Scientist: The target is a peptidase A2 domain-containing protein from Bacteroidota, possibly just one domain of it, and the binder is a nanobody.

Target sequence: MAKIPVELIELEHHNYHLLVQGKFEDGEKGYWIIDTGASKTVFDKKLEQYYTLVEPASDEEYQSAGISEGMVETGVGELQAMAFGKLKIKAQKVALINLEHVNEIYRKYRDVRICGLLGSDLLKKYQCVIDYKYETISFSRPRK

Starting nanobody: EVQLVESGGGLVQAGGSLRLSCVASGIKFEFFDFAWYRQPPGNERDWVATIAFSIRFYADSVKGRFTVSRDNAKNTLYLQMNSLEPEDTATYYCWDGNREIWGQGTLVTVSS

The predicted pose of the binder on its target:
């Protein structure tokens, strides 16, 4: 289990977002917005150094890889392993989306670059607990 | 072909409400960020609101009055506009952030 701080950020009129910092294998930091309303984790398609583009050959490969029809339209990448605190999240498939617009908005509030949206697939897989009282998130080893 | 079609515009009195819709066709809606922009008569197009999955952003001028939402099953983006003011008069456009595609716009006129 790893427990790390989240940043509770008020953008406008009680619009609260939660940011969490991960670290890539090259030591660079990645800032993620926690999005419990997203079914799939999303990564910025412009950060090409951190993923390998995935090109499934058939519909059957799409299904077995957990790739939905919508992910094929946006692009799919295999994101490299990342660390959240002491816990290493294994390489996995993510939806690739251009986050330039999101970052343009976010820059008004916080001088960081958002690399992705941390979705329910990852939050559930790592049994995450989001704690607003202490402003932390915990990650635990995946269940079998 | 990907298309975005806005609807729901019209004439409304100040203090009133309208709900705009933007129906996307030719795509699967769930993985894209979408925004509403508006262009007041004789002015530049201004950003209004954005939704990326369920993460929402609002311009200061509309915060607390407007709500952006989506229904992925219907490939539809919504803008709920409450407490409308004459300054909200504009043509409202939806925008697909991944493909940089605009809808044709729907006119909202707020009378005093």
């Amino acid at each position: 289990m790893a427990k790390i701080p989240v940043e509770l950020i008020e953008l406008e009129h009680h619009n609260y977002h939660l940011l969490v910092q991960g670290k890539f294998e090259d030591g660079e930091k990645g800032y993620w917005i926690i999005d419990t309303g997203a079914s799939k984790t999303v990564f910025d398609k412009k950060l090409e150094q951190y993923y390998t583009l995935v090109e499934p050959a058939s519909d059957e490969e799409y299904q077995s890889a957990g790739i939905s029809e919508g992910m094929v339209e946006t692009g799919v990448g295999e994101l490299q392993a990342m660390a959240f605190g002491k816990l290493k999240i294994k390489a996995q498939k993510v939806a690739l989306i251009n986050l330039e617009h999101v970052n343009e908005i976010y820059r008004k509030y916080r001088d960081v670059r958002i690399c992705g949206l941390l979705g329910s697939d990852l939050l559930k897989k790592y049994q995450c607990v989001i704690d607003y009282k202490y402003e932390t998130i915990s990650f635990s080893r995946p269940r079998k | 072909e990907v298309q975005l079609v806005e609807s729901g515009g019209g004439l409304v009195q100040a203090g009133g409400s309208l709900r705009l819709s933007c129906v996307a066709s030719g795509i699967k809606f769930e993985f894209f960020d979408f925004a509403w922009y508006r262009q007041p008569p004789g002015n530049e197009r201004d950003w209004v609101a954005t939704i990326a999955f369920s993460i929402r952003f609002y311009a200061d001028s509309v915060k607390g009055r407007f709500t952006v939402s989506r229904d992925n099953a219907k490939n539809t983006l919504y803008l709920q506009m409450n407490s409308l003011e004459p300054e909200d008069t504009a043509t409202y456009y939806c925008w697909d952030g991944n493909r940089e595609i605009w809808g044709q716009g729907t006119l909202v006129t707020v009378s005093s």

Where is the site?

Colleague: The structures and binding effects here are all computed, not measured. Numbering is sequential along each chain, not by an antibody scheme. The nanobody's CDR2 meets target E12, N15, H17 and D35 and the helix carrying H101 and I105. CDR1 lies against the target helix around G70 and T74.

Scientist: The starting design is our current lead. What do the CDR2 swaps T50V and F57Y do?

Colleague: They are expected to hurt greatly, leaving no reliable pose. Valine lacks the hydroxyl for binder T50's hydrogen bond to target H101. Tyrosine adds a hydroxyl where binder F57 nestles among target L11, H17, V102, I105 and Y106. Either could be responsible.

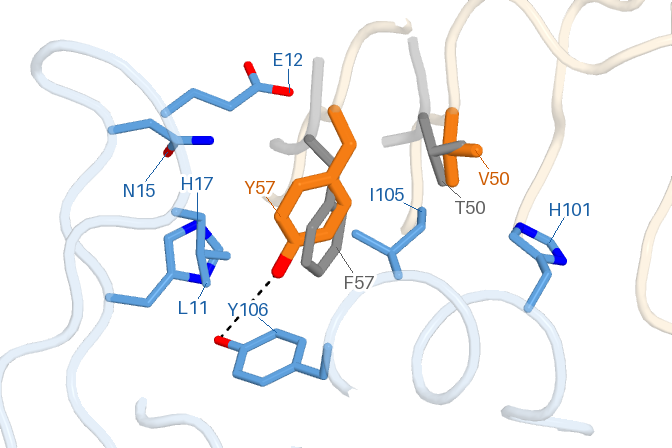
F57Y and T50V near target L11, H17, H101 and I105, with old side chains gray, new ones orange and target residues blue. Each close-up shows one of several predicted models, with close polar atoms joined by dashes; a bond that most other predictions lack is treated as absent in the text.

Scientist: What about F57Y with S54D, also in CDR2?

Colleague: The predicted effect is strongly negative, again without a dependable pose. Binder S54 hydrogen-bonds to target D35, so aspartate could bring like charges together. F57Y is common to both steps, which makes it suspect without isolating it.

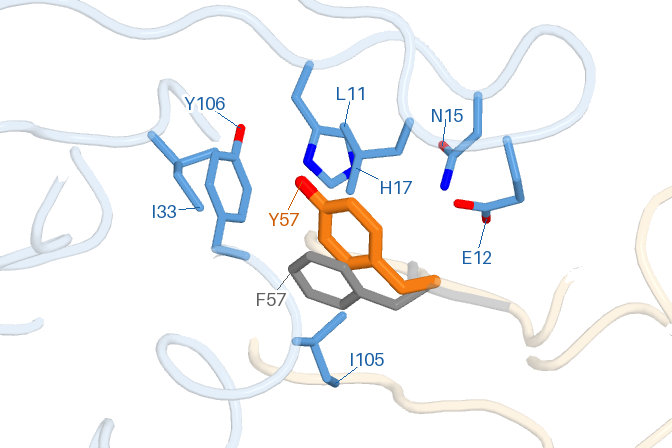
F57Y, with the variant laid onto the earlier design's pose, near target L11, H17, I33 and Y106.

Scientist: And D33P, in CDR1?

Colleague: It is predicted to bind better and becomes the current lead. Binder D33 only grazes target I97, N98, H101 and V102, while proline rests against V102. Binder F31 and F32 gain contacts, though K28 and F53 lose some. Removing a charge beside hydrophobic residues probably helps, and proline may also steady the loop.

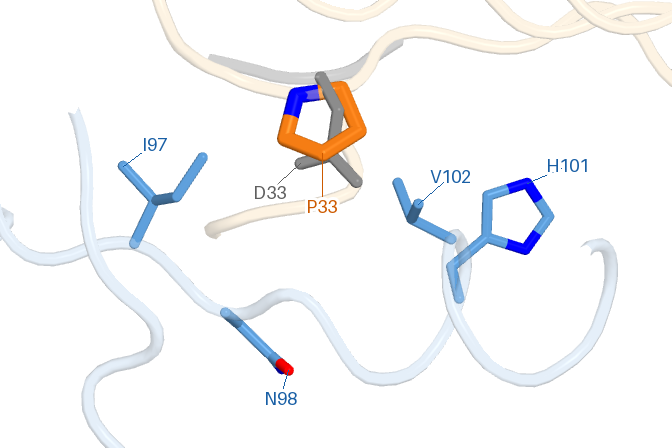
D33P beside target I97, N98, H101 and V102.

Scientist: How about Y58G in CDR2 with N98L in CDR3?

Colleague: The predicted effect is neutral, so neither is kept. Glycine gives up the ring's contact with target E12 but retains the backbone hydrogen bond, suggesting the backbone matters more here. Leucine settles against target T74, which the asparagine only brushes.

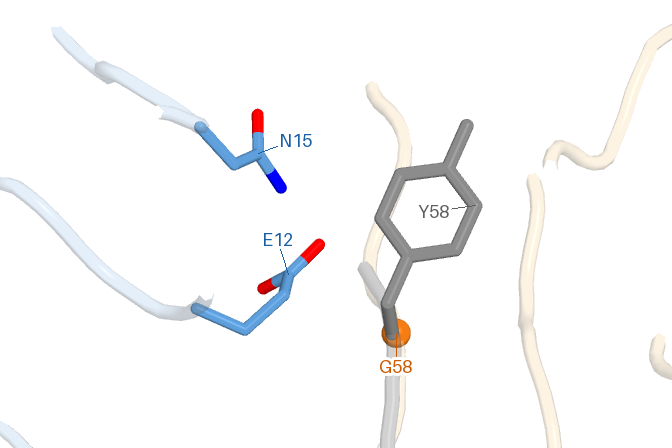
Y58G beside target E12 and N15.

Scientist: What happens with F29A in CDR1 and R99L in CDR3?

Colleague: Binding is predicted to be about the same, and the current lead stays. Binder position 29 makes no lasting contact either way. Leucine loses R99's salt bridge to target E73, while binder G26 gains a backbone hydrogen bond to target V72. The bridge looks dispensable, or its loss is offset.

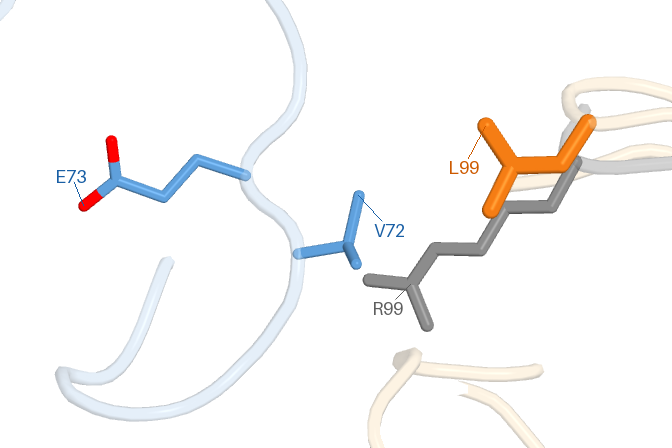
R99L beside target V72 and E73.

Scientist: Suppose the step is F57I with R99P.

Colleague: That is predicted to bind far worse, and no trustworthy pose emerges. Isoleucine may fit poorly in the space binder F57's flat ring occupies between the target's strands and helix. Proline cannot form the salt bridge to target E73 and could distort CDR3.

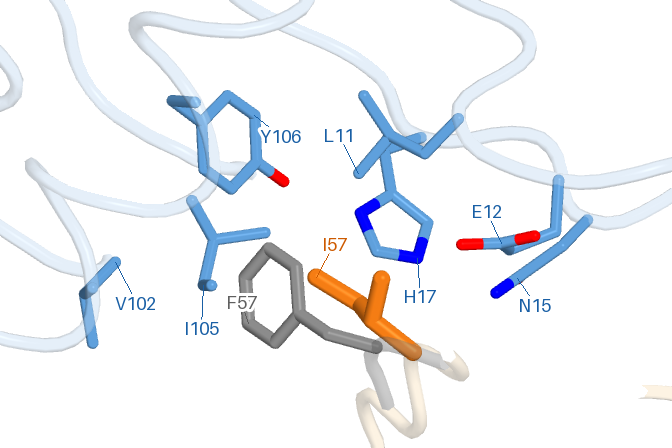
F57I among target L11, H17, V102, I105 and Y106.

Scientist: What does G97A do alone, in CDR3?

Colleague: It is expected neither to help nor to hurt, and is not kept. Glycine skims target N98, while alanine's methyl reaches target H101. An added contact need not bring a predicted gain.

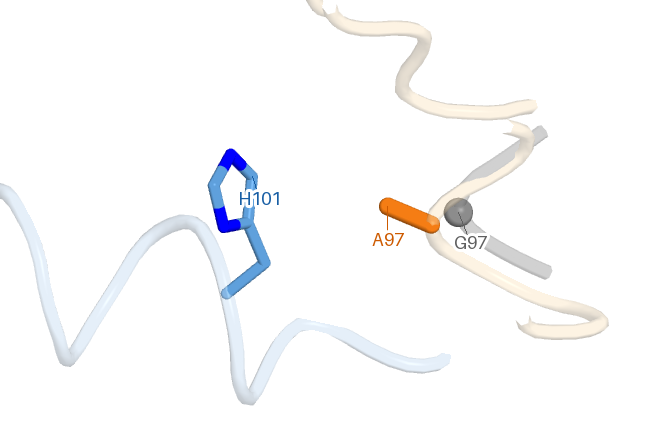
G97A beside target H101.

Scientist: And F29I in CDR1 with F53G in CDR2?

Colleague: The pair is expected to hurt badly. Binder F53 lies against target A38, K40 and V42, whereas glycine hardly reaches the surface. The pose shifts, and binder F32 leaves target T74 and I97. Position 29 still has no steady contact. Losing the ring may unsettle this particular design, but the swaps aren't separated.

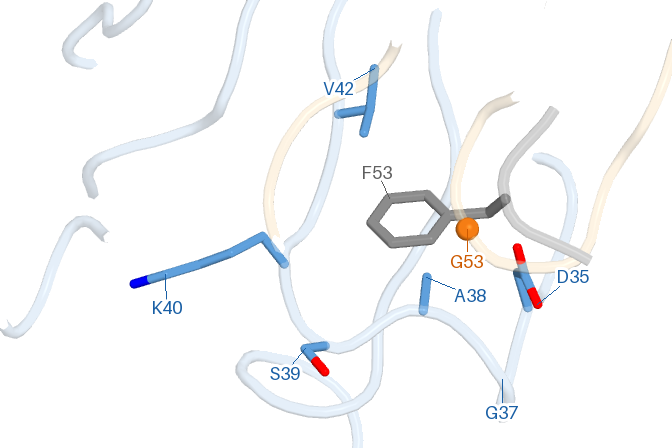
F53G near target D35, A38, K40 and V42.

Scientist: What about A35Q in CDR1 with R99I?

Colleague: A large negative effect is predicted. Binder position 35 only grazes target H101 before and after, but binder T50 loses its hydrogen bond and packing there. The salt bridge to target E73 also goes. Since that loss is tolerated in the R99L step, the larger glutamine disturbing T50 seems likelier.

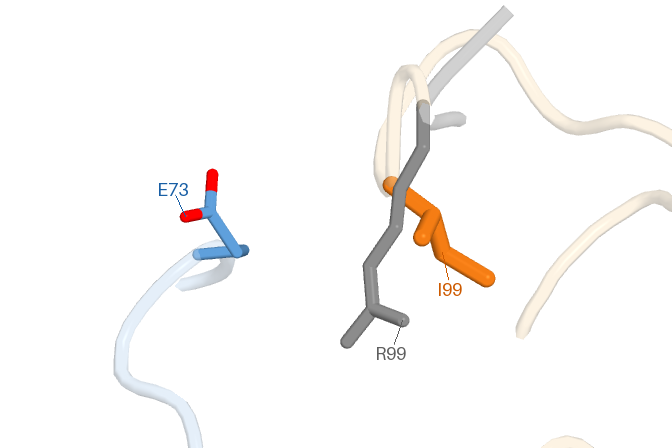
R99I beside target E73.

Scientist: How do F53R and I55D fare in CDR2?

Colleague: They are predicted to bind worse. Arginine forms a salt bridge with target D35, and aspartate hydrogen-bonds to target N15, H17 and Y106. However, binder S54 loses its bonds to D35, and I55's hydrophobic contact with target I33 disappears. The new polar contacts may not repay those losses and the cost of burying charge.

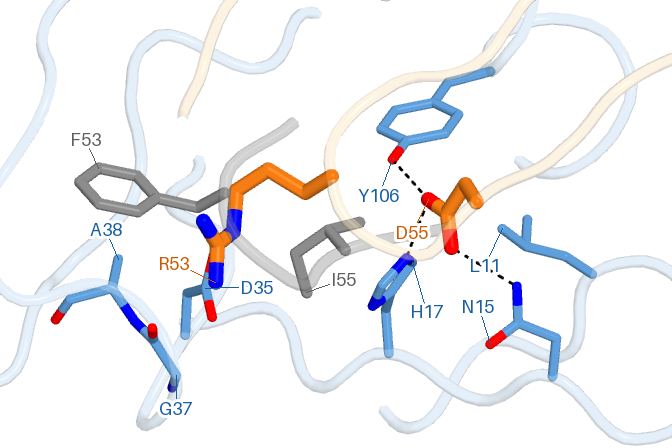
F53R and I55D near target N15, H17, D35, G37 and Y106.

Scientist: And T50Y in CDR2 with N98T in CDR3?

Colleague: The predicted effect is negative. Tyrosine lies against target H101 and V102 but loses threonine's hydrogen bond to H101 and its contact with target I105. Binder T98 meets target T74, while CDR1 loses contacts. Position 50 may suit a small polar residue, though this step doesn't isolate it.

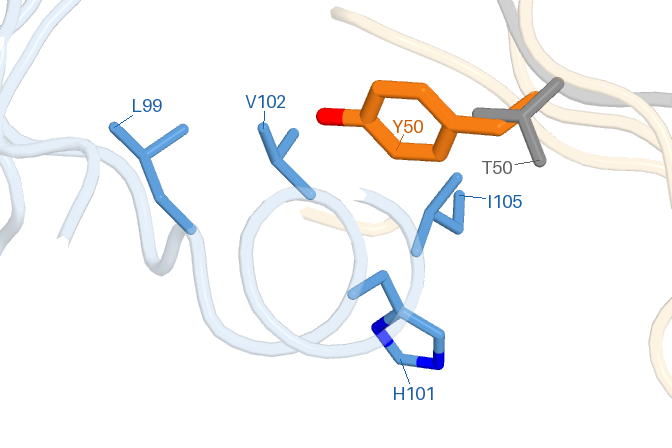
T50Y beside target H101, V102 and I105.

Scientist: What comes of F32D in CDR1 with A52V in CDR2?

Colleague: This step is expected to help, and both swaps join D33P in the current lead. Valine fits against target L117, which alanine scarcely reaches. Aspartate gives up F32's packing with target T74 and I97, while binder N98 picks up I97. Better filling near L117 is plausible, but the credit belongs to the pair.

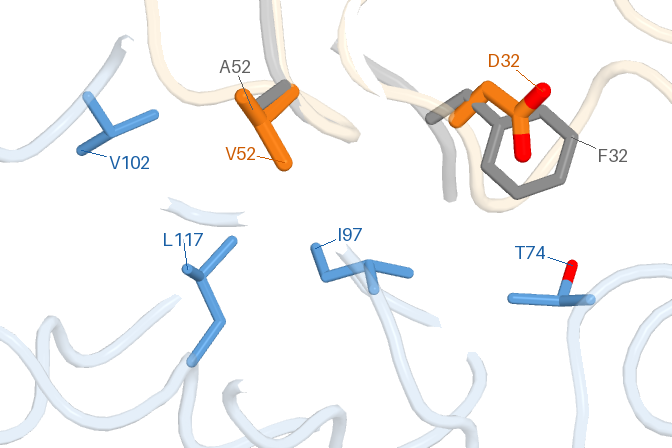
A52V and F32D near target T74, I97, V102 and L117.

Scientist: What about F57V with N98L?

Colleague: Predicted binding is much worse, and the pose moves. Valine keeps target V102 and I105 but loses L11, H17 and Y106, so it seems too short to span the pocket. Leucine meets target M71 and G75 but forfeits a hydrogen bond to the backbone of target N98. The earlier neutral step containing N98L points suspicion toward F57V.

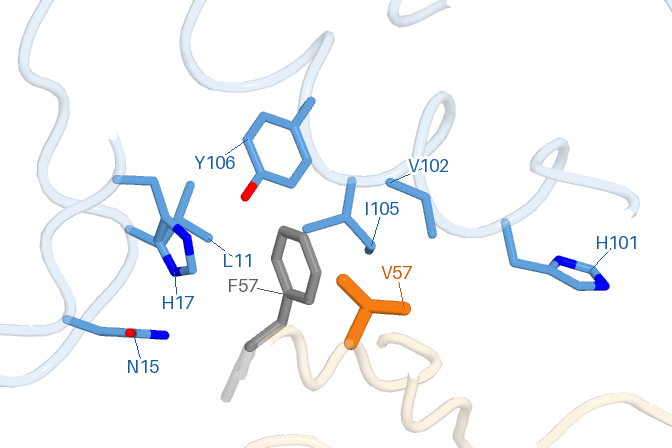
F57V among target L11, H17, V102, I105 and Y106.

Scientist: And K28Y in CDR1 with I55L in CDR2?

Colleague: Little change is predicted, so the current lead stands. Leucine retains target H17, I33 and D35 and adds L117, which binder V52 loses. Tyrosine stays against target G70 and E73, without lysine's E69 contact or backbone bond to E73. Position 55 appears to tolerate a similar hydrophobic residue.

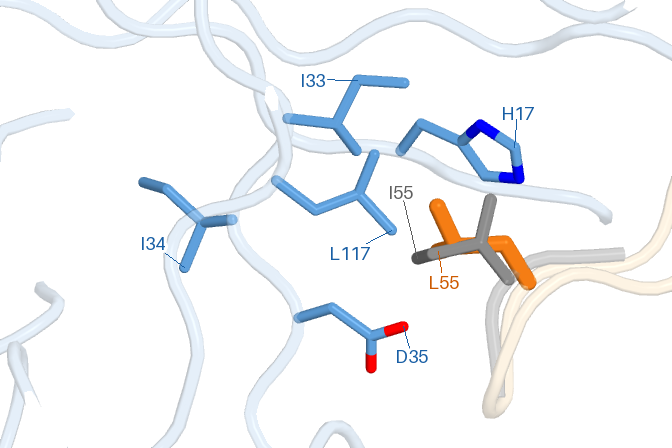
I55L beside target H17, I33, D35 and L117.

Scientist: How about V52I in CDR2 with E100Y in CDR3?

Colleague: They are predicted to bind about as well and aren't carried forward. Isoleucine touches target L117 as valine does, and tyrosine preserves glutamate's hydrogen bond to target N98. The larger side chains seem to do the same jobs.

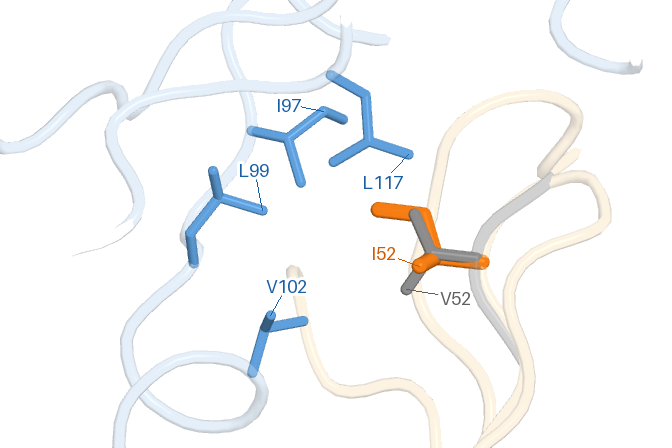
V52I near target I97, L99, V102 and L117.

Scientist: What does G97R do in CDR3?

Colleague: It is expected to hurt. Where glycine makes almost no contact, arginine lies along target N98 and H101 and forms a salt bridge with target E100. Those contacts don't explain the loss.

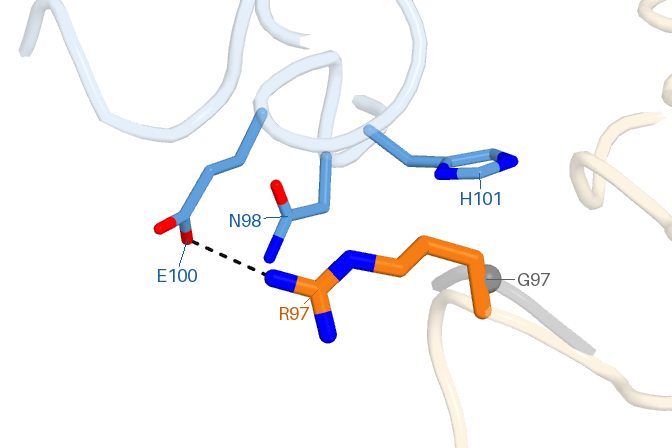
G97R beside target N98, E100 and H101.

Scientist: And F53G with R56T, both in CDR2?

Colleague: The predicted effect is positive, and both enter the current lead. Glycine gives up the ring's packing with target A38, V42 and L117, while threonine keeps arginine's backbone bonds to target N15 and H17. Binder V52 gains target V102, and binder S54 regains target G37. F53G also appears in a strongly negative step, so its effect may depend on context: here it comes with R56T instead of F29I, in a binder already carrying D32 and V52.

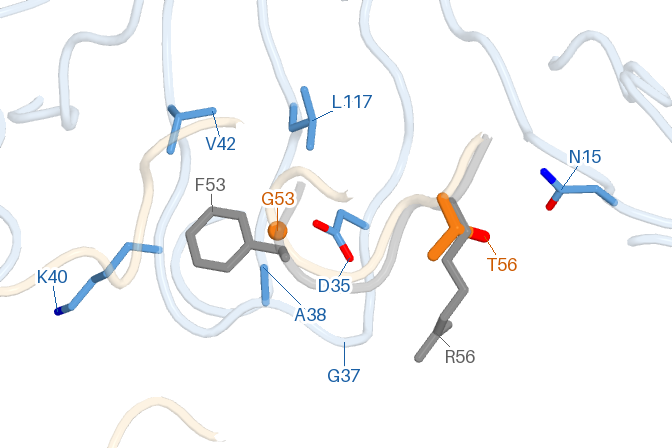
F53G and R56T near target N15, H17, A38, V42 and L117.

Scientist: What about F31Y and P33V in CDR1?

Colleague: No real difference is predicted, and neither is adopted. Tyrosine keeps phenylalanine's contacts and adds a hydrogen bond to target S68. Valine touches target V102, whereas proline in the current lead touches target I97. Binder N98 loses its hydrogen bonds, which may offset the gains.

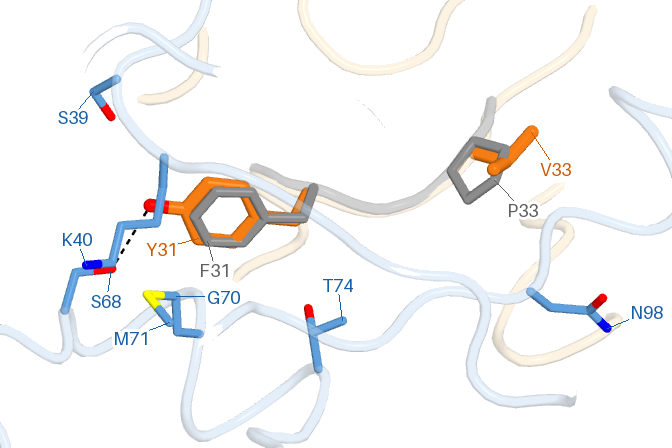
F31Y and P33V near target K40, S68, M71, T74 and N98.

Scientist: Which design comes out best overall?

Colleague: The one carrying F32D, D33P, A52V, F53G and R56T. It is predicted to bind far better than the start, with a confidently modelled interface.

Final nanobody: EVQLVESGGGLVQAGGSLRLSCVASGIKFEFDPFAWYRQPPGNERDWVATIVGSITFYADSVKGRFTVSRDNAKNTLYLQMNSLEPEDTATYYCWDGNREIWGQGTLVTVSS

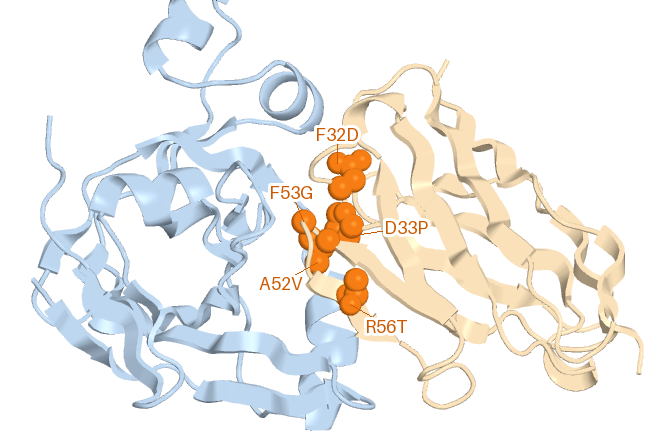
The whole final complex, with the target pale blue, the binder pale orange and side chains that differ from the start as orange spheres.

Scientist: So what does this target want from a binder?

Colleague: The predictions favor hydrophobic packing framed by hydrogen bonds, mostly from CDR2. They favor phenylalanine at binder 57 between target L11, H17 and the I105 helix, isoleucine or leucine at 55 against target I33, and valine or isoleucine at 52 against target L117. Small hydroxyl residues appear to suit binder 50 and 54, bonding to target H101 and D35. Binder 56 and 58 bond through their backbones and seem freer to vary.

In CDR1, the modelled interface keeps an aromatic ring at 31 against target K40, M71 and T74, and favors a compact nonpolar residue over aspartate at 33.

The predictions argue against arginine at binder 97 and, less directly because the swaps come in pairs, against replacing F57 or T50, placing acids at 54 or 55, or putting glutamine at 35. Glycine at 53 is favored only in the company it has here, and extra salt bridges alone are a poor guide to predicted binding.